# Substitutions in a nanobody against a DUF3553 domain-containing protein

The target was a DUF3553 domain-containing protein from Alphaproteobacteria.

Target sequence: MAPDLMFSDSEIVTPGAWIRLPDQPDWGKGQVQSVVGPRVTVNFENRGKQVLNTHAIVLDVVQEARPPRG

Starting nanobody, numbered sequentially along the chain: EVQLVESGGGLVQPGGSLRLSCAASGRTSGIAIMAWFRQAPGQEREFVAGIILFESRTLYADSVRGRFTNSRDNSKNTLYLQMNSLRAEDTAVYYCAADFGYSEDEYSLPSQYDYWGQGTLVTVSS

Predicted starting complex, target first:
């Protein structure tokens, strides 16, 4: 887990994290609900639950799923 | 920006066939779903068919199931709608729509799609 937290792309996205899509700002923040390969399900404040294809989507992690232990 | 351009509409007799095309251009990477909607005069836009691009799964309205087929050409970023056994009630402007998210429960709602084409008219008349 710790080495994966050093990555700044979509492979770091885990359930419980909050994200937003810079290209879809009106969707607001979304909380990641599941990750299965490139298929990521996110519940957005202003768009509800959406399934995303993360291969080519730009996303920002606003808040990680939980703080590191310790 | 995503641009969608429909083509292939026209006048056809009942029982006939048409094939619509929707060419997608611009920032198309990451599109999760492409769909066809239609709008008859005085009606709201109605979902016709959709394809979830990364699952190769197609969705159809009950009114067109078995008569219409959604498909795509990955090399051309083009969605097709093959319409067979056309009826007068299929007369409408057909719109291509796309979105970067797919909603399992609400994919038939126009509000779930941010990108729309200009439409192509299909008239089914004798």
């Amino acid at each position: 887990m710790a080495p994966d937290l050093m990555f700044s792309d979509s492979e770091i996205v885990t359930p419980g994290a909050w994200i937003r899509l810079p290209d879809q700002p009106d969707w607001g923040k979304g909380q990641v609900q599941s990750v299965v390969g490139p298929r990521v399900t996110v519940n957005f404040e202003n768009r509800g639950k959406q399934v995303l294809n993360t291969h080519a989507i730009v996303l920002d992690v606003v808040q990680e799923a939980r703080p590191p232990r310790g | 920006e995503v641009q969608l351009v429909e083509s292939g509409g026209g006048l056809v007799q009942p029982g006939g066939s048409l094939r619509l095309s929707c060419a997608a251009s611009g920032r198309t990477s990451g599109i999760a779903i492409m769909a066809w909607f239609r709008q008859a005069p005085g009606q709201e836009r109605e979902f016709v068919a959709g394809i979830i691009l990364f699952e190769s799964r197609t969705l159809y309205a009950d009114s067109v199931r078995g008569r219409f087929t959604n498909s795509r050409d990955n090399s051309k970023n083009t969605l097709y709608l093959q319409m067979n056994s056309l009826r007068a009630e299929d007369t409408a402007v057909y719109y291509c729509a796309a979105d970067f998210g797919y909603s399992e429960d609400e994919y038939s709602l126009p509000s779930q799609y941010d990108y729309w084409g200009q439409g192509t008219l299909v008239t089914v008349s004798s």

All structures and binding effects described here were computed rather than measured, and only experiments could confirm them.

1. The first candidate, D99E/G101F, sharply lowered predicted affinity. In the binder's CDR3, D99 had rested against target W27 and formed a salt bridge with target R47, while G101 had grazed target W27, Q50, V51 and L52. The candidate could not be placed reliably on the target. A phenyl ring may have been too large for the space beside the glycine, although the longer acid at position 99 could also have contributed.

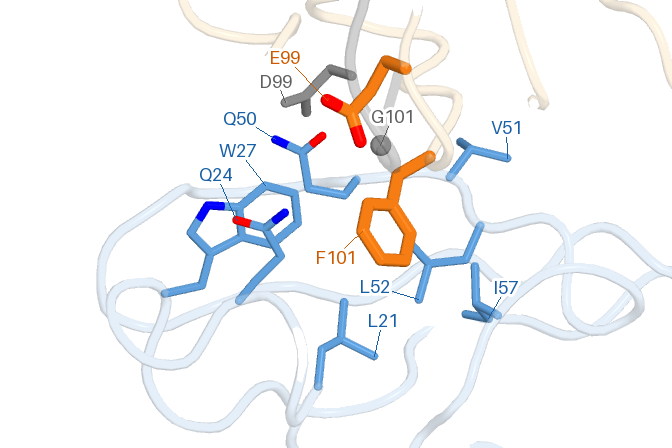
G101F and D99E near target W27, Q50, V51 and L52, with old side chains gray, new ones orange and target residues blue. In every panel, a dashed line is a polar contact in that particular model; the description keeps to bonds found in a majority of the models.

2. With D105S/S108Y, predicted affinity rose, and this candidate became the parent sequence. The pair removed a negative charge from CDR3 and added an aromatic ring, but neither position held a steady contact with the target before or after. In CDR1, R27 gained packing against target D23, and I31 gained a backbone hydrogen bond to target N53. The benefit was presumably indirect.

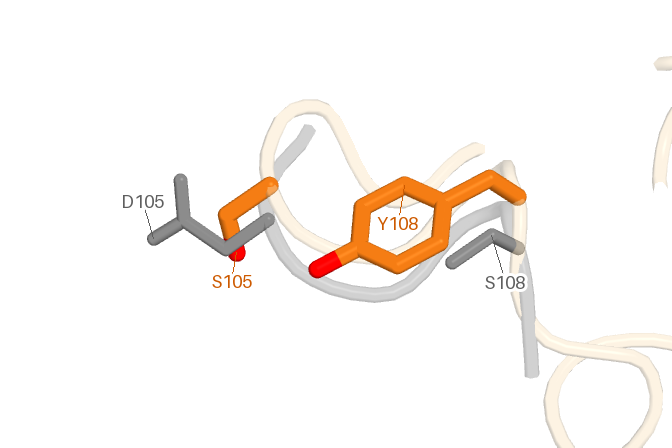
D105S and S108Y, with no target residue near enough to be drawn.

3. Predicted affinity fell with G30T/R57E. The threonine in CDR1 packed against target A56 and I57, which glycine had only brushed, and the CDR2 substitution removed a positive charge from beside target R39. Both looked favorable locally, but binder F100 lost its packing against target I57, as did binder R27 against target D23. Those losses may have outweighed the gains.

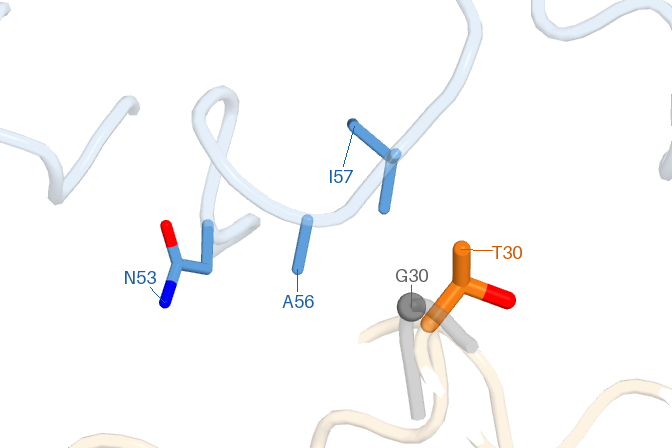
G30T beside target N53, A56 and I57.

4. R57S/F100W/G101L/S111N brought a steep fall in predicted affinity, and no dependable binding mode emerged. In the parent sequence, F100 lay against target Q24 and I57, with G101 close to target W27 and Q50 to L52. Enlarging both neighbors may have crowded this stretch of CDR3. That would agree with the earlier candidate containing G101F, although neither tested position 101 alone.

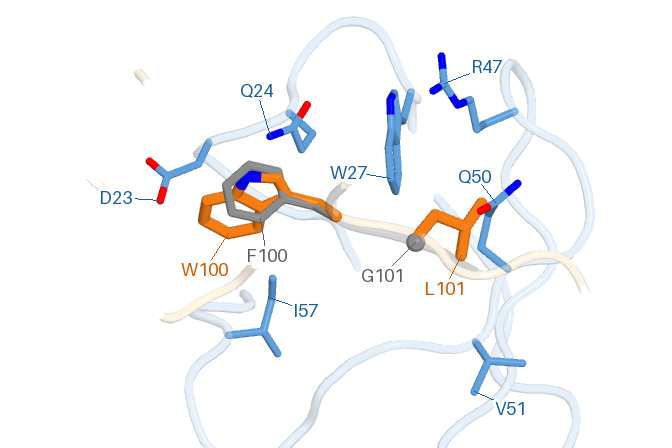
F100W and G101L laid onto the earlier design's pose, near target Q24, W27, Q50, V51 and I57.

5. For G30S/I31Q/G101A/E106A, predicted affinity rose sharply, and all four substitutions were carried forward. Their own contacts changed little: S30 touched the target lightly, Q31 kept the backbone hydrogen bond to target N53, A101 grazed the same residues as glycine, and position 106 still had no steady partner. Elsewhere, binder S29 gained a backbone hydrogen bond to target N53, F54 reached target P38, and F100 reached target L21. Binder R27 lost its packing and salt bridge with target D23, and D99 lost its salt bridge with target R47, so those ion pairs appeared dispensable. Alanine restricts the backbone while adding only a methyl group and may have steadied CDR3, but its contribution was not isolated.

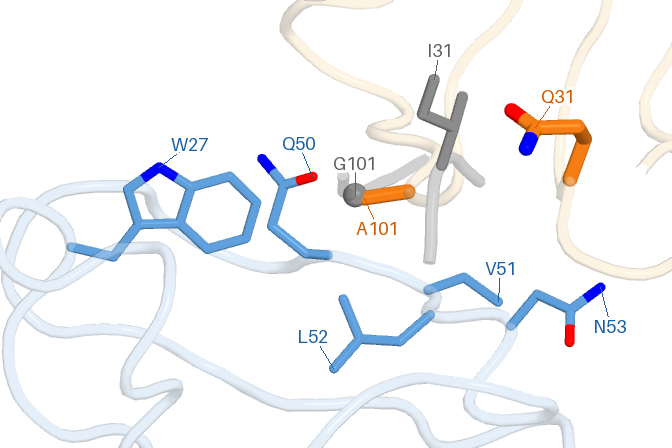
G101A and I31Q with target W27, Q50, V51, L52 and N53.

6. E55D/Y115R raised predicted affinity and became the new parent sequence. By this stage, binder E55 and Y115 had both lost their original contacts, with target R39 and Q24 respectively. The shorter D55 just reached target R39, while R115 found no steady partner. An acid near that arginine made electrostatic sense, but so slight a contact did not clearly explain the gain.

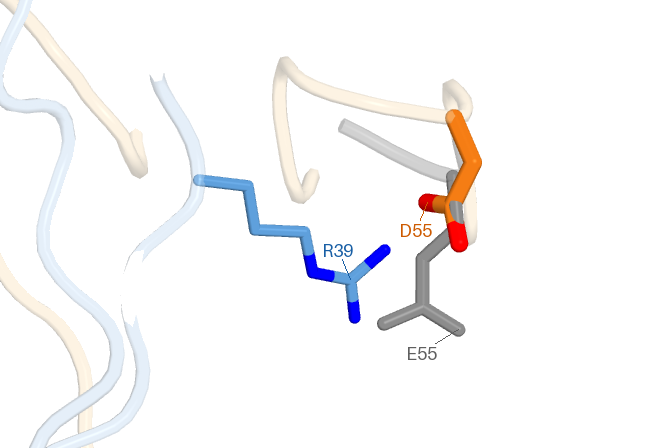
E55D next to target R39.

7. The candidate R27K/S29N/F54H/S103H showed a large fall in predicted affinity. The binder shifted on the target, K27 lost arginine's hydrogen bond to the backbone of target A56, and N29 lost the backbone hydrogen bond to target N53. Binder F54 had covered target P38, R39, L52 and N53, whereas neither H54 nor H103 held a contact. The smaller, more polar ring at position 54 may have been a poor match for the proline and the aliphatic part of the arginine.

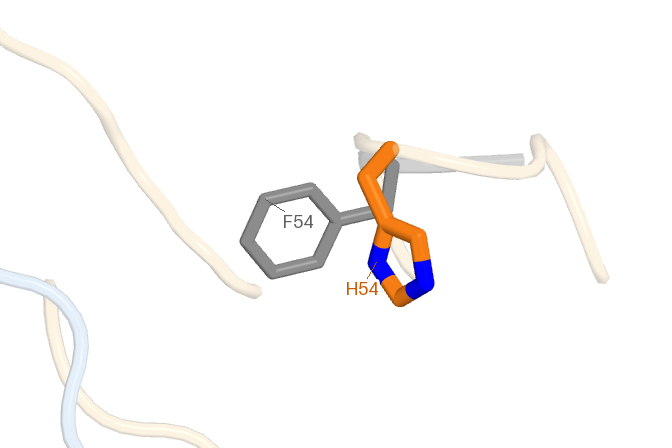
F54H, with the old binder laid onto the new pose and no target residue near enough to be drawn.

8. Predicted affinity dropped steeply with S30D/F100Y/Y102S/S111D, which gave no reliable model of the complex. In the parent sequence, F100 sat among target L21, Q24, W27, L52 and I57, a largely nonpolar site where a tyrosine hydroxyl could be costly to bury. Binder Y102 packed against target V51 and hydrogen bonded to target R39, and serine was probably too short to do both. Positions 100 and 102 also paired their backbones with target N53 and V51, so disturbing them could have unsettled the whole loop.

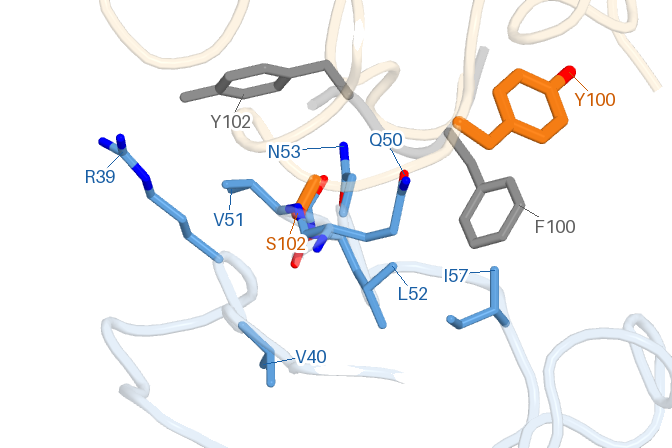
F100Y and Y102S laid onto the earlier design's pose, near target R39, V51, L52, N53 and I57.

9. S30G/F54I/D55E/S103R also lowered predicted affinity greatly, leaving the binder's placement uncertain. Two of the substitutions restored starting residues. Of the others, F54I exchanged a flat ring for a branched side chain at the patch around target P38 and R39, and S103R put a positive charge where serine had brushed target K49. Lost packing and charge repulsion were both plausible causes.

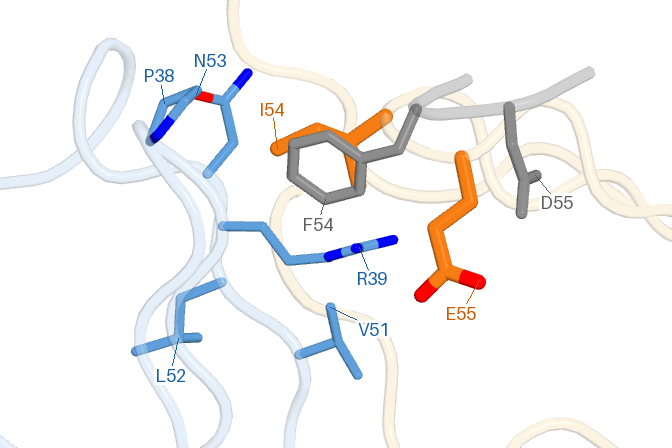
F54I and D55E beside target P38, R39, V51, L52 and N53.

10. With S30K/A32S/F54L/S111G, predicted affinity fell sharply. Binder L54 kept contact with target R39 and N53 but gave up P38 and L52. Binder Q31 and F100 both lost their backbone hydrogen bonds to target N53, and A101 traded packing on target L52 for Q50. K30 now lay against target A56, and D55 formed a salt bridge with target R39, but these additions apparently could not replace the lost packing and backbone bonds.

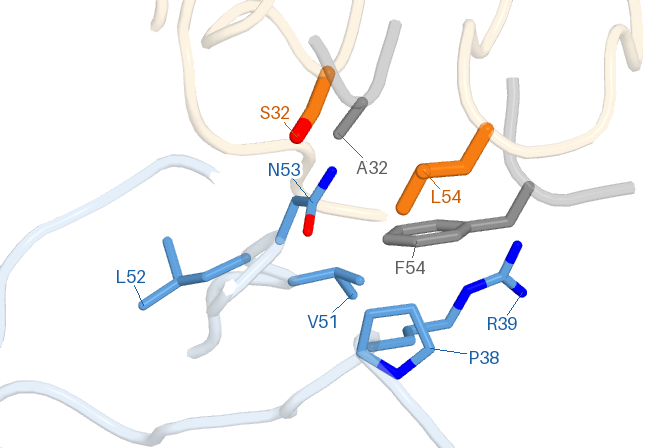
F54L and A32S with target P38, R39, V51, L52 and N53.

11. The double substitution F100W/Y102W lowered predicted affinity. Binder W100 retained all of phenylalanine's partners and added target A56. W102 kept the backbone pairing and packing with target V51 but lost tyrosine's hydrogen bond to target R39. New contacts from binder S30 to target A56 and from S103 to the backbone of target K49 did not compensate. The missing hydrogen bond or a less comfortable fit of the larger rings may have been responsible.

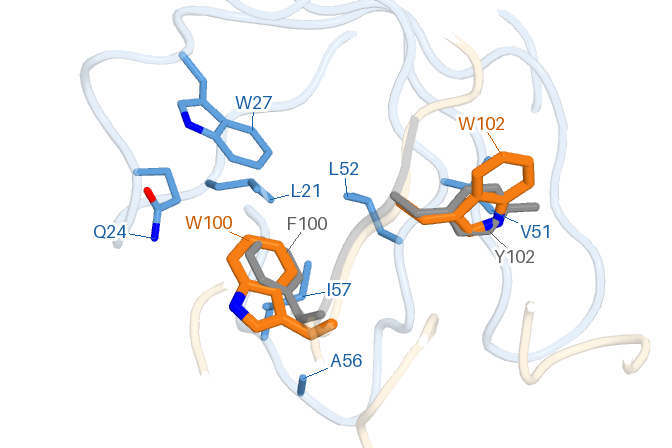
F100W and Y102W among target L21, Q24, W27, V51, L52, A56 and I57.

12. S29Y/F100N produced a large drop in predicted affinity. Binder Y29 kept the backbone hydrogen bond to target N53 and added packing against target H55. N100 also kept its backbone bond, but packed only against target I57, leaving L21, Q24, W27 and L52. Placing a small polar amide in that hydrophobic site was the likelier cause, which suggested that backbone pairing alone was not enough.

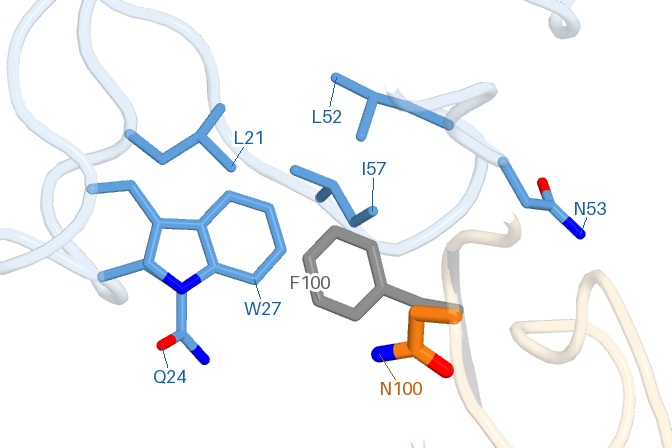
F100N among target L21, Q24, W27, L52, N53 and I57.

13. Predicted affinity fell steeply for S30F/F100Q, and the model settled on no trustworthy arrangement. Glutamine is longer than asparagine but still offers an amide where the parent sequence presented a nonpolar ring to target L21, W27, L52 and I57. The bulky F30, replacing a serine that only skimmed target N53 and A56, may have added to the difficulty.

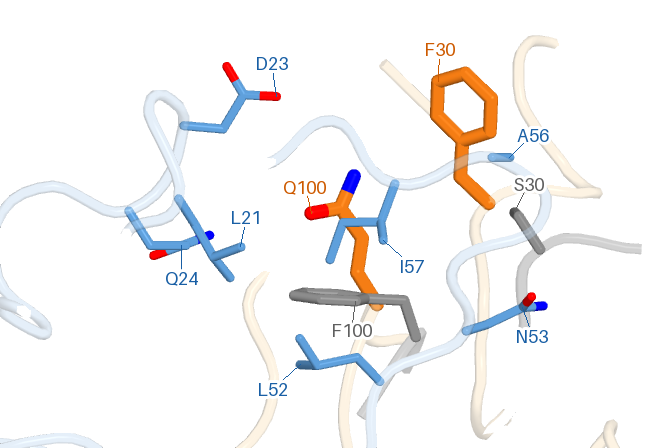
F100Q and S30F near target L21, Q24, L52, N53, A56 and I57.

14. S29G/F54M/F100Y/S111G sent predicted affinity far below that of the parent sequence. Without a reliable complex, the new contacts could not be read. Both interface phenylalanines had been replaced, one by a flexible chain and the other by a ring with a polar tip, and the two glycines may also have loosened their loops.

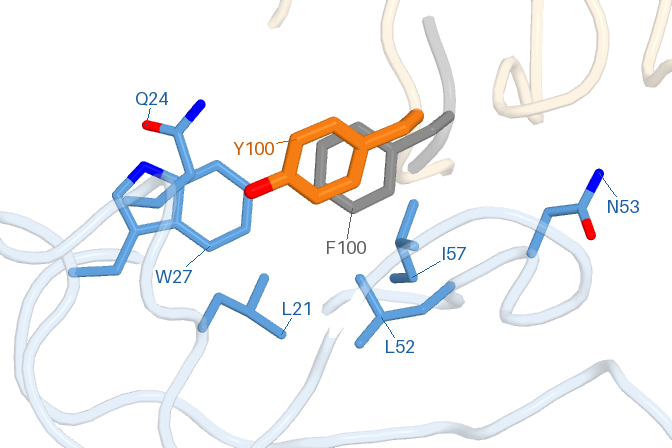
F100Y with target L21, Q24, W27, L52, N53 and I57.

15. In the candidate S29E/S103Q/S111A/Q112D, predicted affinity fell. Binder E29 kept its backbone bond and leaned on target H55, Q103 packed against target Q50, and A111 lost a marginal contact with target R47. D112 formed a salt bridge with target R47 in place of glutamine's hydrogen bond to target Q50, while F100 lost its packing against target Q24. The new ion pair seemed insufficient to offset what was given up.

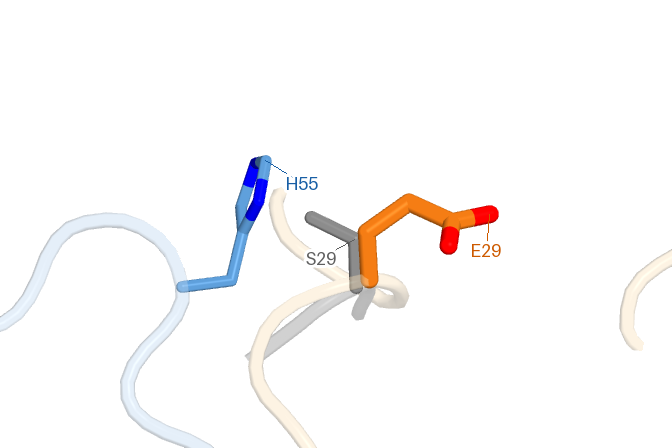
S29E beside target H55.

16. S29D/F54W/F100W/S111N lowered predicted affinity sharply. Binder W100 kept the same partners as phenylalanine, and D29 made backbone hydrogen bonds to target N53 and H55. W54 exchanged target P38 for V51, N111 still grazed target R47, and Q112 lost its hydrogen bond to target Q50. These modest differences did not readily explain so large a fall, although the two indoles may have fitted less well.

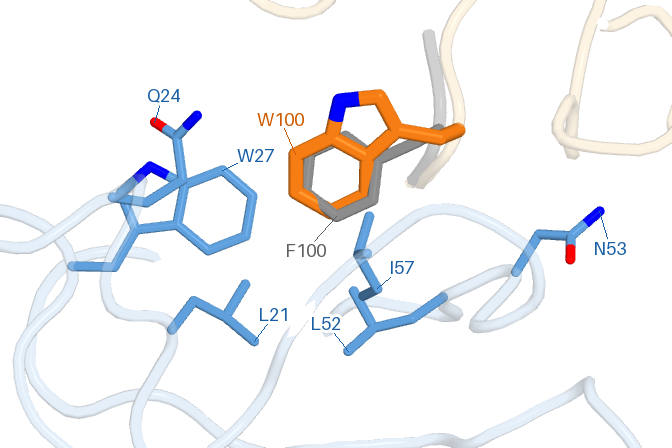
F100W among target L21, Q24, W27, L52, N53 and I57.

17. With D55Y/F100M, predicted affinity fell a long way. Binder Y55 packed against target R39 but removed the negative charge beside it. M100 held the backbone bond to target N53 and packed against Q24, W27 and I57, yet lost both target leucines, L21 and L52. Extra packing from binder A101 against target W27 and Q50 did not make up the difference. Position 100 probably needed the ring's shape as well as its hydrophobicity, though D55Y may have shared the responsibility.

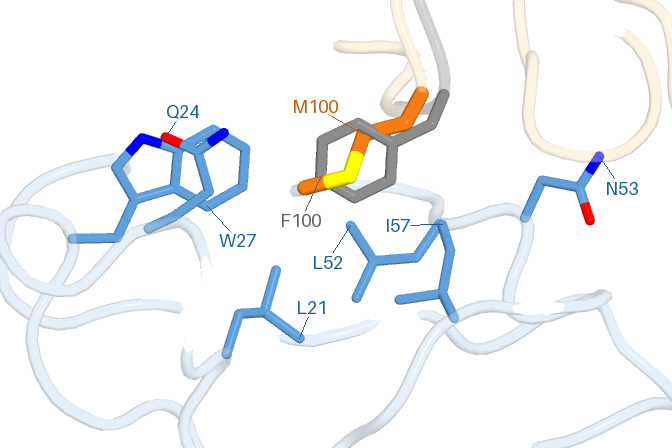
F100M among target L21, Q24, W27, L52, N53 and I57.

The best design was candidate 6, which carried G30S/I31Q/E55D/G101A/D105S/E106A/S108Y/Y115R and had a much higher predicted affinity than the starting nanobody, with a confidently modelled interface.

Final sequence: EVQLVESGGGLVQPGGSLRLSCAASGRTSSQAIMAWFRQAPGQEREFVAGIILFDSRTLYADSVRGRFTNSRDNSKNTLYLQMNSLRAEDTAVYYCAADFAYSESAYYLPSQYDRWGQGTLVTVSS

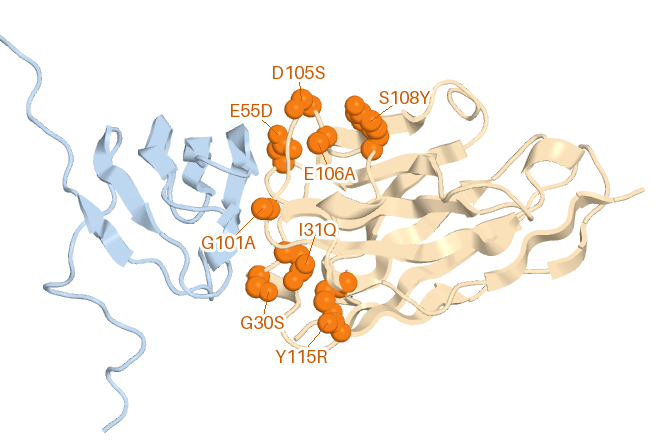
The whole final complex, with the target pale blue, the binder pale orange and the side chains that differ from the start as orange spheres.

The predictions favored an interface built around binder positions 100 to 102 and 54. Phenylalanine at 100 suited the site formed by target L21, Q24, W27, L52 and I57, a small alanine at 101 lay against target L52, and tyrosine at 102 combined packing on target V51 with a hydrogen bond to target R39. Phenylalanine at 54 covered target P38, R39, L52 and N53. Backbone hydrogen bonds ran from binder S29, Q31 and F100 to target N53 and from Y102 to target V51, supported by hydrogen bonds from binder R27 to the backbone of target A56 and from Q112 to target Q50.

Because substitutions always came in groups, these preferences remained inferences. Even so, predicted affinity fell in every candidate that replaced F54, F100 or Y102 or put a bulky residue at 101, and new salt bridges to target R39 or R47 did not rescue the candidates that made them. The predictions favored keeping those three aromatic residues and the backbone bonds intact, holding position 101 small, and varying the positions whose side chains touched the target lightly or not at all.